User: What is the target, and where does the binder sit?

Reply: It is a death-on-curing family toxin from a type II toxin-antitoxin system in Pseudomonadota. The site is a mostly helical surface, with nonpolar side chains flanked by charged residues and loops.

User: These are the sequences.

Target: MERKLLQSTLARPRQISAYVRAPSIIDMAAAYTAEIVRNHPFIDGNKRTGFMAGVLFLEPNGYRFTASEEDAAQAVLGLAAGTLDEQGYAAFLRANASFL

Starting 72-residue minibinder: QSARKRAIKRAARLIGEDLAGEEEIPERVLKTLTDVFANIRDKDPEIYELAMREIEKVNPTLARELREAVRQ

Here is the predicted structure of the unmutated complex.
């Protein structure tokens, strides 16, 4: 029960800053991707849409996503399949996003 | 600067293309996209307009919905 509330809060990064440590730009980008990829499996193209939403958040906030297309696809597939959780996806972004 | 602009334009176009076949976009997906594009507008209004034009080229319905939602 408590995990469900926490996960719901993390799926809306702007709102959770009032109750927990403020999420980093990387954490917010991961939350945007996860919301689309994990919660809407019947949207054709949901994986690429979710991935691109995260990248679109990173870029104007000073980051550049640097992973290969193959590594990004595997990470997003893991997120979609549930084998990679949101925190794991954030770690993937952190390792593959450079602050400009 | 131009690399970031190109990346944003490409990503916007791909989102527009990927959602063009959807009869209904779930409200939470639209809300998430609205938050992302509102952030772009707040950081760089010129790039926001470029992104919306890219979406409009391939998905004018989505572009209209996003512009309206972001204006809120």
């Amino acid at each position: 029960m408590e995990r469900k509330l926490l996960q719901s809060t993390l799926a809306r990064p702007r709102q959770i800053s009032a109750y927990v440590r403020a999420p980093s730009i990387i954490d917010m980008a991961a939350a945007y991707t996860a919301e689309i990829v994990r919660n809407h499996p019947f949207i054709d193209g949901n994986k690429r849409t979710g991935f691109m939403a995260g990248v679109l958040f990173l870029e104007p906030n000073g980051y550049r996503f640097t992973a290969s297309e193959e590594d990004a696809a595997q990470a997003v597939l893991g997120l979609a399949a549930g084998t990679l959780d949101e925190q794991g996806y954030a770690a993937f972004l952190r390792a593959n996003a450079s602050f400009l | 600067q131009s690399a970031r602009k190109r990346a944003i334009k490409r990503a916007a176009r791909l989102i527009g293309e990927d959602l063009a076949g959807e009869e209904e976009i779930p409200e939470r997906v639209l809300k998430t996209l609205t938050d992302v594009f509102a952030n772009i507008r707040d950081k760089d209004p010129e790039i926001y307009e470029l992104a919306m034009r890219e979406i409009e080229k391939v998905n004018p319905t989505l572009a209209r919905e996003l512009r309206e939602a972001v204006r809120q």

What is the evidence here?

Reply: Every structure and binding outcome is computed, not measured. Each round is compared with the running best, initially the starting design.

User: The first round is p.Lys43Arg. Binder Lys43, in helix 2, rests against target Pro60. What happens?

Reply: It gives a predicted loss. Arginine trades that contact for a hydrogen bond to target Asn61, apparently a poor exchange, although binder Ile40 now reaches Pro60.

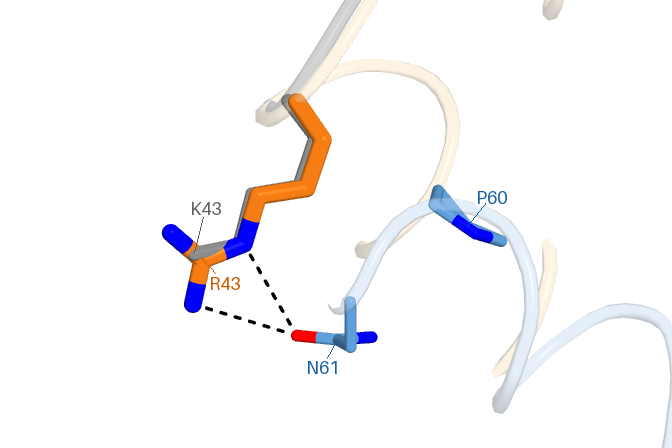
The p.Lys43Arg mutation beside target Pro60 and Asn61, with the old side chain gray, the new one orange and target residues blue. Only one of the repeated predictions is pictured each time, with dashes for its possible hydrogen bonds; the text counts only contacts that most of the models share.

User: What about p.Leu19Phe, in helix 1, where leucine touches target Thr49?

Reply: The prediction is a loss. The ring still meets Thr49, and binder Asp18 gains hydrogen bonds there, but contacts with target Ile43 and Leu56 lapse. The larger nonpolar group may disturb the surrounding fit.

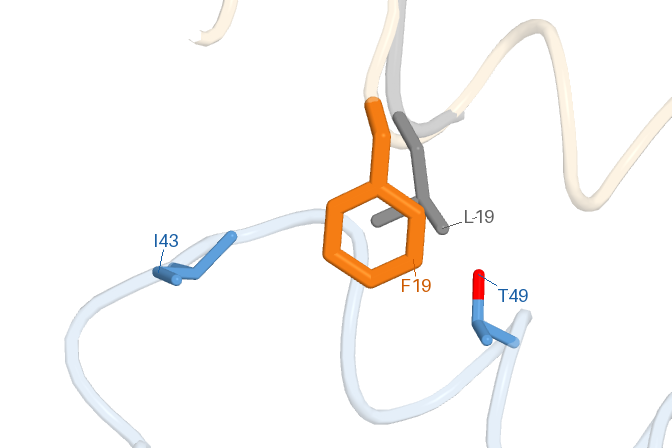
The p.Leu19Phe mutation with target Ile43 and Thr49.

User: And p.Lys43Glu, reversing the charge that lies against target Pro60?

Reply: A predicted loss follows. Glutamate keeps the Pro60 contact, so the contacts don't explain it. Since arginine also falls short, positive charge alone seems insufficient.

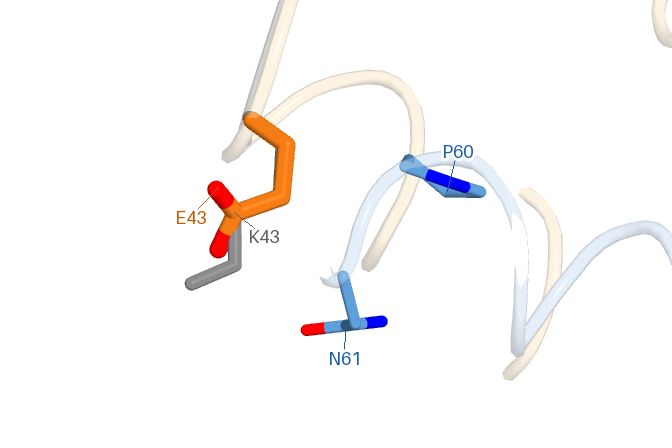
The p.Lys43Glu mutation with target Pro60 and Asn61.

User: Binder Asp35, in helix 2, leans on target Tyr32. How does p.Asp35Glu fare?

Reply: Predicted binding is about level, so aspartate stays. Glutamate adds a hydrogen bond to Tyr32, which may merely replace one to water.

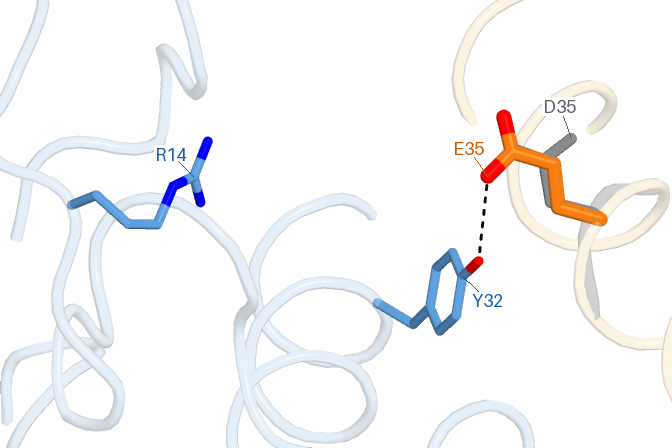
The p.Asp35Glu mutation with target Arg14 and Tyr32.

User: Next is p.Arg4Tyr/p.Asp18Asn/p.Asp35Met/p.Phe37His. On the target, Arg4 touches Glu59, Asp18 forms a salt bridge with Arg48, Asp35 meets Tyr32 and Phe37 meets Leu56.

Reply: Together they cause a large predicted loss. Binder Tyr4 contacts target Glu59 and Pro60, and methionine keeps Tyr32. However, asparagine gives up the salt bridge and histidine only grazes Leu56. Either could matter, but no mutation is isolated.

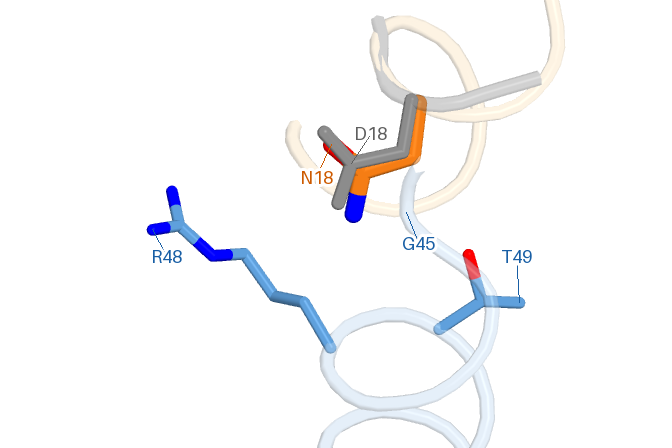
The p.Asp18Asn mutation with target Gly45, Arg48 and Thr49.

User: What does p.Leu19His do to the leucine that meets target Thr49?

Reply: There is no clear predicted change, and leucine remains. Histidine touches Thr49 and hydrogen-bonds to it. A smaller, polar ring may suit that hydroxyl better than phenylalanine does.

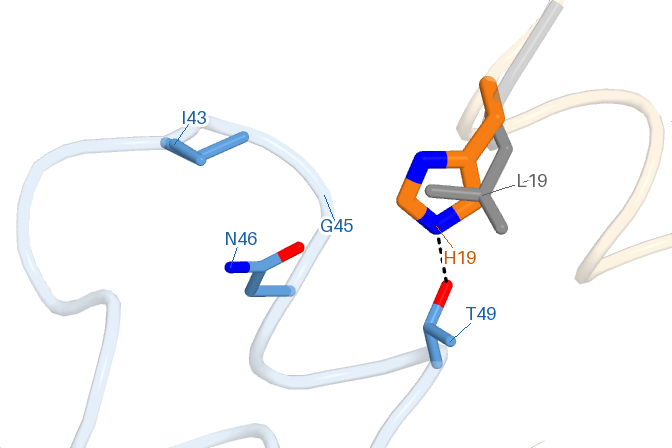
The p.Leu19His mutation with target Ile43, Gly45, Asn46 and Thr49.

User: Consider p.Ala3Tyr/p.Asp18Leu/p.Pro26Asp/p.Leu33Tyr. Ala3 grazes target Arg64, Asp18 pairs with Arg48, loop residue Pro26 rests on His40 and Ile43, and Leu33 skims Ile36, Thr49 and Ala53.

Reply: The set brings a predicted loss. Binder Tyr3 hydrogen-bonds to target Glu59, Asp26 to His40, and Tyr33 to the backbone of Thr49 and Ala53. Yet the Arg48 salt bridge disappears, and helix 1 sheds contacts with target Arg48 and Met52. Those costs may outweigh the new bonds, though blame can't be assigned.

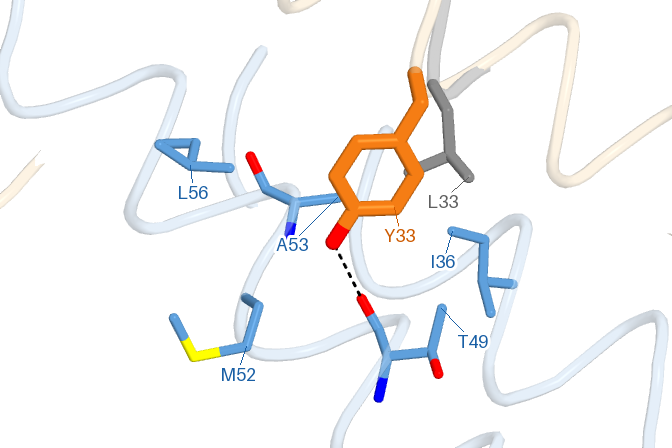
The p.Leu33Tyr mutation with target Ile36, Thr49, Met52, Ala53 and Leu56.

User: Then comes p.Glu22Asp. This binder loop glutamate touches target Ile43 and hydrogen-bonds to the Asp44 backbone.

Reply: The prediction hardly moves, and glutamate is kept. The shorter aspartate makes no lasting target contact, suggesting those interactions contribute little.

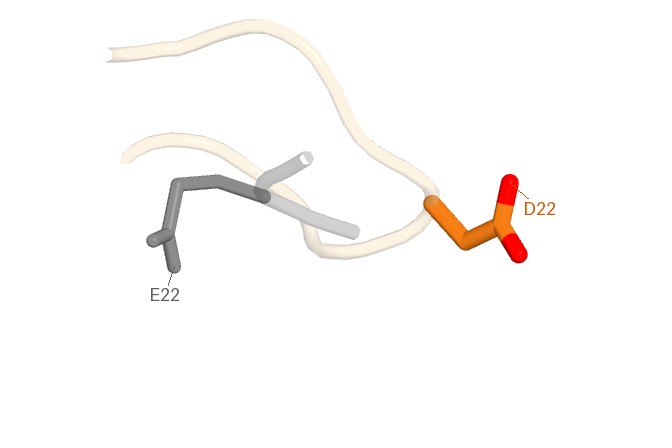
The p.Glu22Asp mutation, with the old binder laid onto the new pose and no target residue close enough to draw.

User: How about p.Arg4Thr, early in helix 1, where arginine lies against target Glu59?

Reply: That yields a predicted gain and becomes the running best. Threonine still touches Glu59 and now hydrogen-bonds to it and to target Arg64. A short hydroxyl-bearing side chain can donate and accept hydrogen bonds, which probably suits these oppositely charged neighbors.

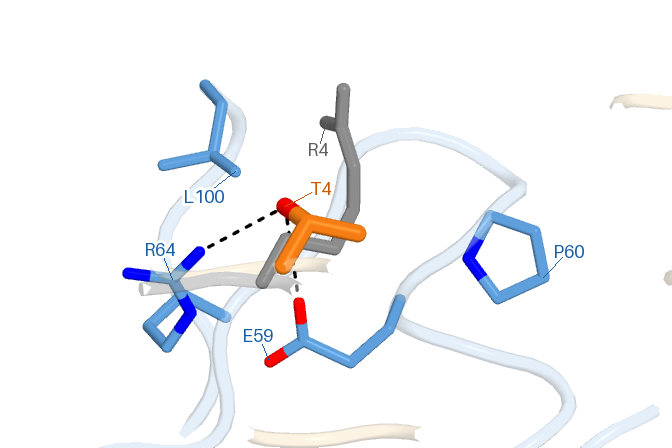
The p.Arg4Thr mutation with target Glu59, Pro60, Arg64 and Leu100.

User: On that design comes p.Arg10Glu/p.Ala11Phe/p.Asp18Pro/p.Arg28Ser. Arg10, Asp18 and Arg28 form salt bridges with target Glu69, Arg48 and Glu35 respectively, while Ala11 sits on Met52 and Leu56.

Reply: Predicted binding is roughly unchanged, so none is kept. The pose shifts: binder Glu10 takes over the bridge to target Arg48, Phe11 spreads across Thr49, Met52, Ala53 and Leu56, and Ser28 hydrogen-bonds to Glu35. Binder Pro18 makes little contact, and Thr4 leaves target Glu59. Benefits and costs may cancel.

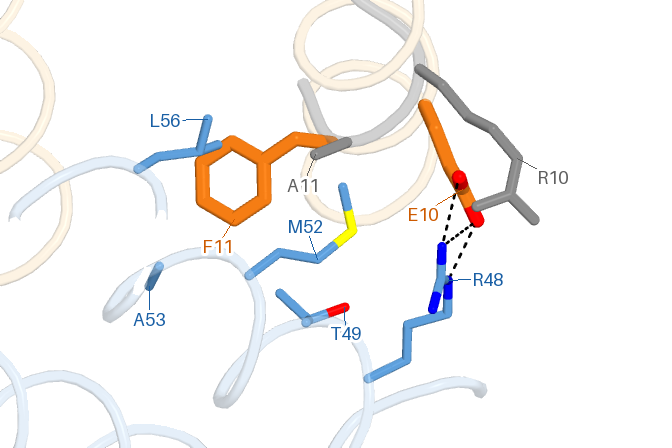
The p.Ala11Phe and p.Arg10Glu mutations with target Arg48, Thr49, Met52, Ala53 and Leu56, the old binder laid onto the new pose.

User: What of p.Ala3Leu/p.Asp35Leu/p.Asn39Leu/p.Lys43Arg? In order, the old residues brush target Arg64 and rest on Tyr32, Phe57 and Pro60.

Reply: The predicted loss is large. The leucines reach target Arg64, Leu10, and Tyr32 with Phe57, respectively, and arginine bonds to Asn61. Binder Thr4 loses its hydrogen bond to target Glu59. The arginine is unfavorable alone, but its share here is unknown.

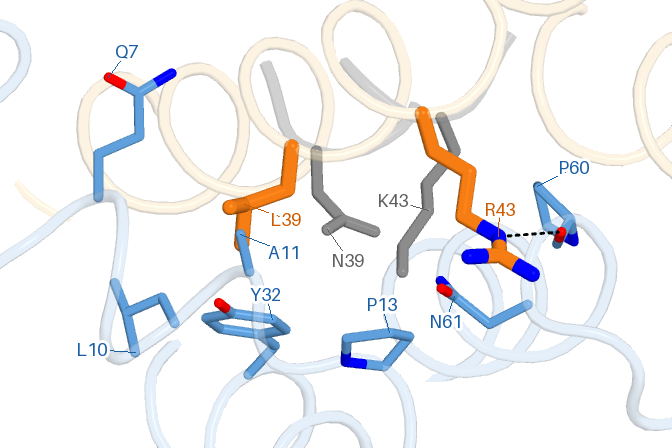
The p.Asn39Leu and p.Lys43Arg mutations near target Leu10, Tyr32, Pro60 and Asn61, the old binder laid onto the new pose.

User: Binder Leu14 lies across target Arg48 and Met52. What comes of p.Leu14Glu?

Reply: It registers a predicted loss. Glutamate scarcely reaches either and forms no salt bridge. The position probably needs nonpolar bulk against the methionine and the arginine's hydrocarbon stem.

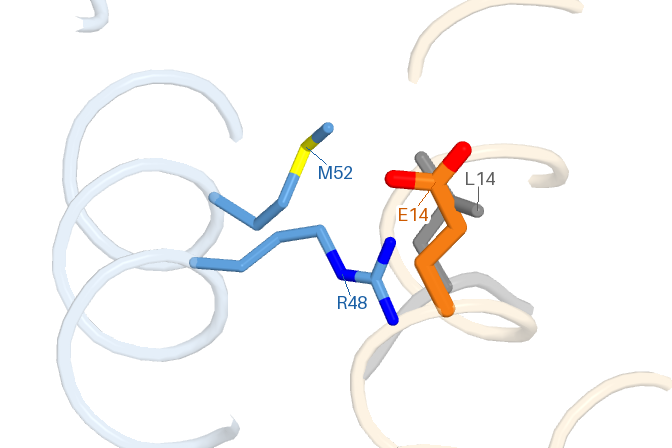
The p.Leu14Glu mutation with target Arg48 and Met52.

User: And p.Ile15Phe next door, where isoleucine contacts target Thr49 and Met52?

Reply: A large loss is predicted. Phenylalanine keeps both partners, but binder Thr4 no longer hydrogen-bonds to target Glu59. The ring may be too bulky for helix 1 to seat as before.

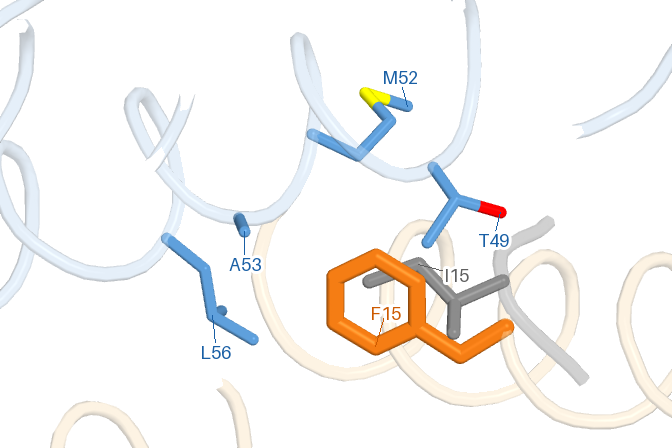
The p.Ile15Phe mutation with target Thr49, Met52, Ala53 and Leu56.

User: Now take p.Ala7Ile/p.Ile8Val/p.Ile40Leu/p.Arg71Ala. Ala7 touches target Glu59; Ile8 touches Leu56, Glu59 and Pro60; Ile40 touches Leu56; and Arg71, in helix 4, has no stable partner.

Reply: This is a predicted gain, and all four join Thr4 in the running best. Binder Ile7 reaches target Glu59 and Arg64, Val8 keeps Leu56 and Glu59, and Leu40 moves to Pro60. Binder Ala71 stays out of contact. Redistributing nonpolar bulk may improve the fit, but no single mutation can take the credit.

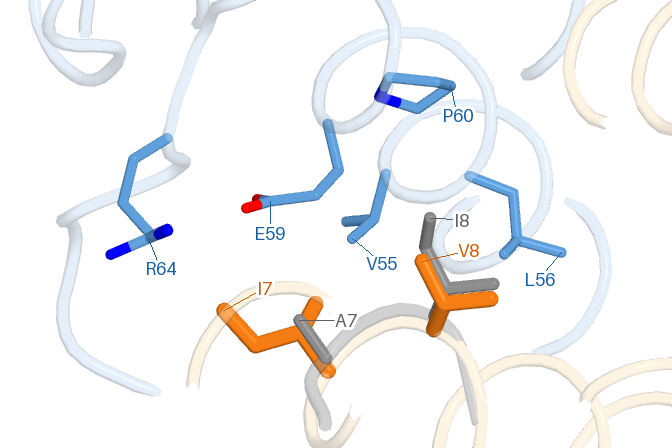
The p.Ile8Val and p.Ala7Ile mutations with target Val55, Leu56, Glu59, Pro60 and Arg64.

User: Binder Glu17 only brushes target Arg48. Does p.Glu17Arg matter?

Reply: The predicted effect is about neutral, so glutamate stays. Arginine finds no steady partner, and helix 1 loses some contact with target Arg48 and Met52. The position seems peripheral.

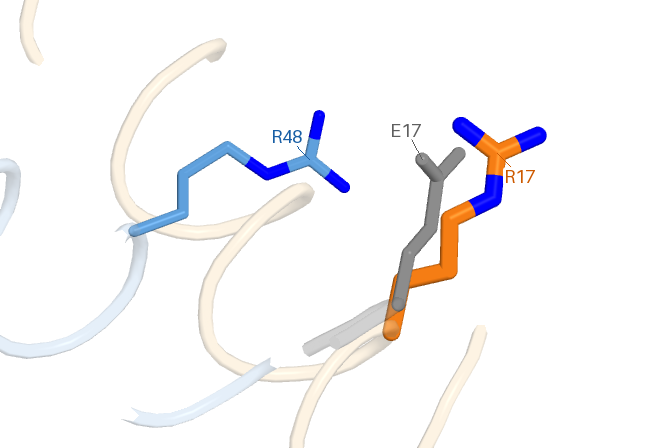
The p.Glu17Arg mutation with target Arg48.

User: What about p.Val36Phe, in helix 2, where valine nestles against target Tyr32, Ala53 and Leu56?

Reply: It produces a large predicted loss. The ring adds target Phe57, but binder Asn39 loses that contact, Thr4 its bond to target Arg64, and Val8 its hold on Glu59. Crowding probably displaces the neighbors.

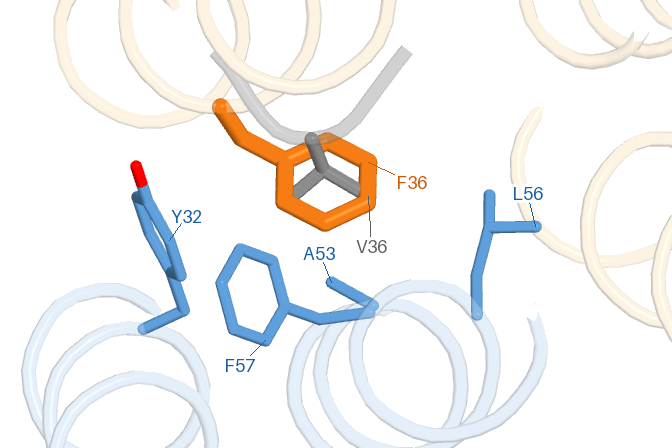
The p.Val36Phe mutation with target Tyr32, Ala53, Leu56 and Phe57.

User: Which design is best overall?

Reply: It is p.Arg4Thr/p.Ala7Ile/p.Ile8Val/p.Ile40Leu/p.Arg71Ala, a large predicted gain over the start, with a confidently modelled interface.

Final sequence: QSATKRIVKRAARLIGEDLAGEEEIPERVLKTLTDVFANLRDKDPEIYELAMREIEKVNPTLARELREAVAQ

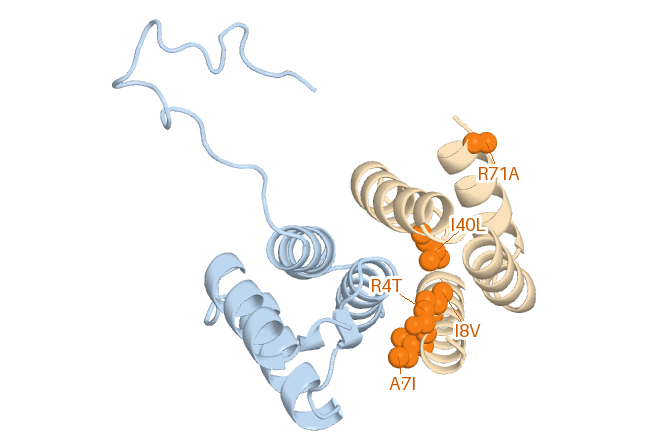
The whole final complex, with the target pale blue, the binder pale orange and side chains that differ from the start as orange spheres.

User: So what does this target want?

Reply: The predictions favor modest nonpolar side chains over target Thr49, Met52, Ala53 and Leu56, supplied by binder Val8, Ala11, Leu14, Ile15 and Val36, with Phe37 alongside. They favor threonine at binder position 4, bonding to target Glu59 and Arg64, and lysine at 43 against Pro60. Binder Ile7, Val8 and Leu40 are supported only as part of a group. An acidic partner for target Arg48 is plausibly useful, though never tested alone.

The predictions disfavor phenylalanine at binder positions 15, 19 and 36, glutamate at 14, and arginine or glutamate at 43. Binder positions 17, 22 and 35 tolerate the single swaps tried, and an extra hydrogen bond or a bigger side chain does not by itself improve predicted binding.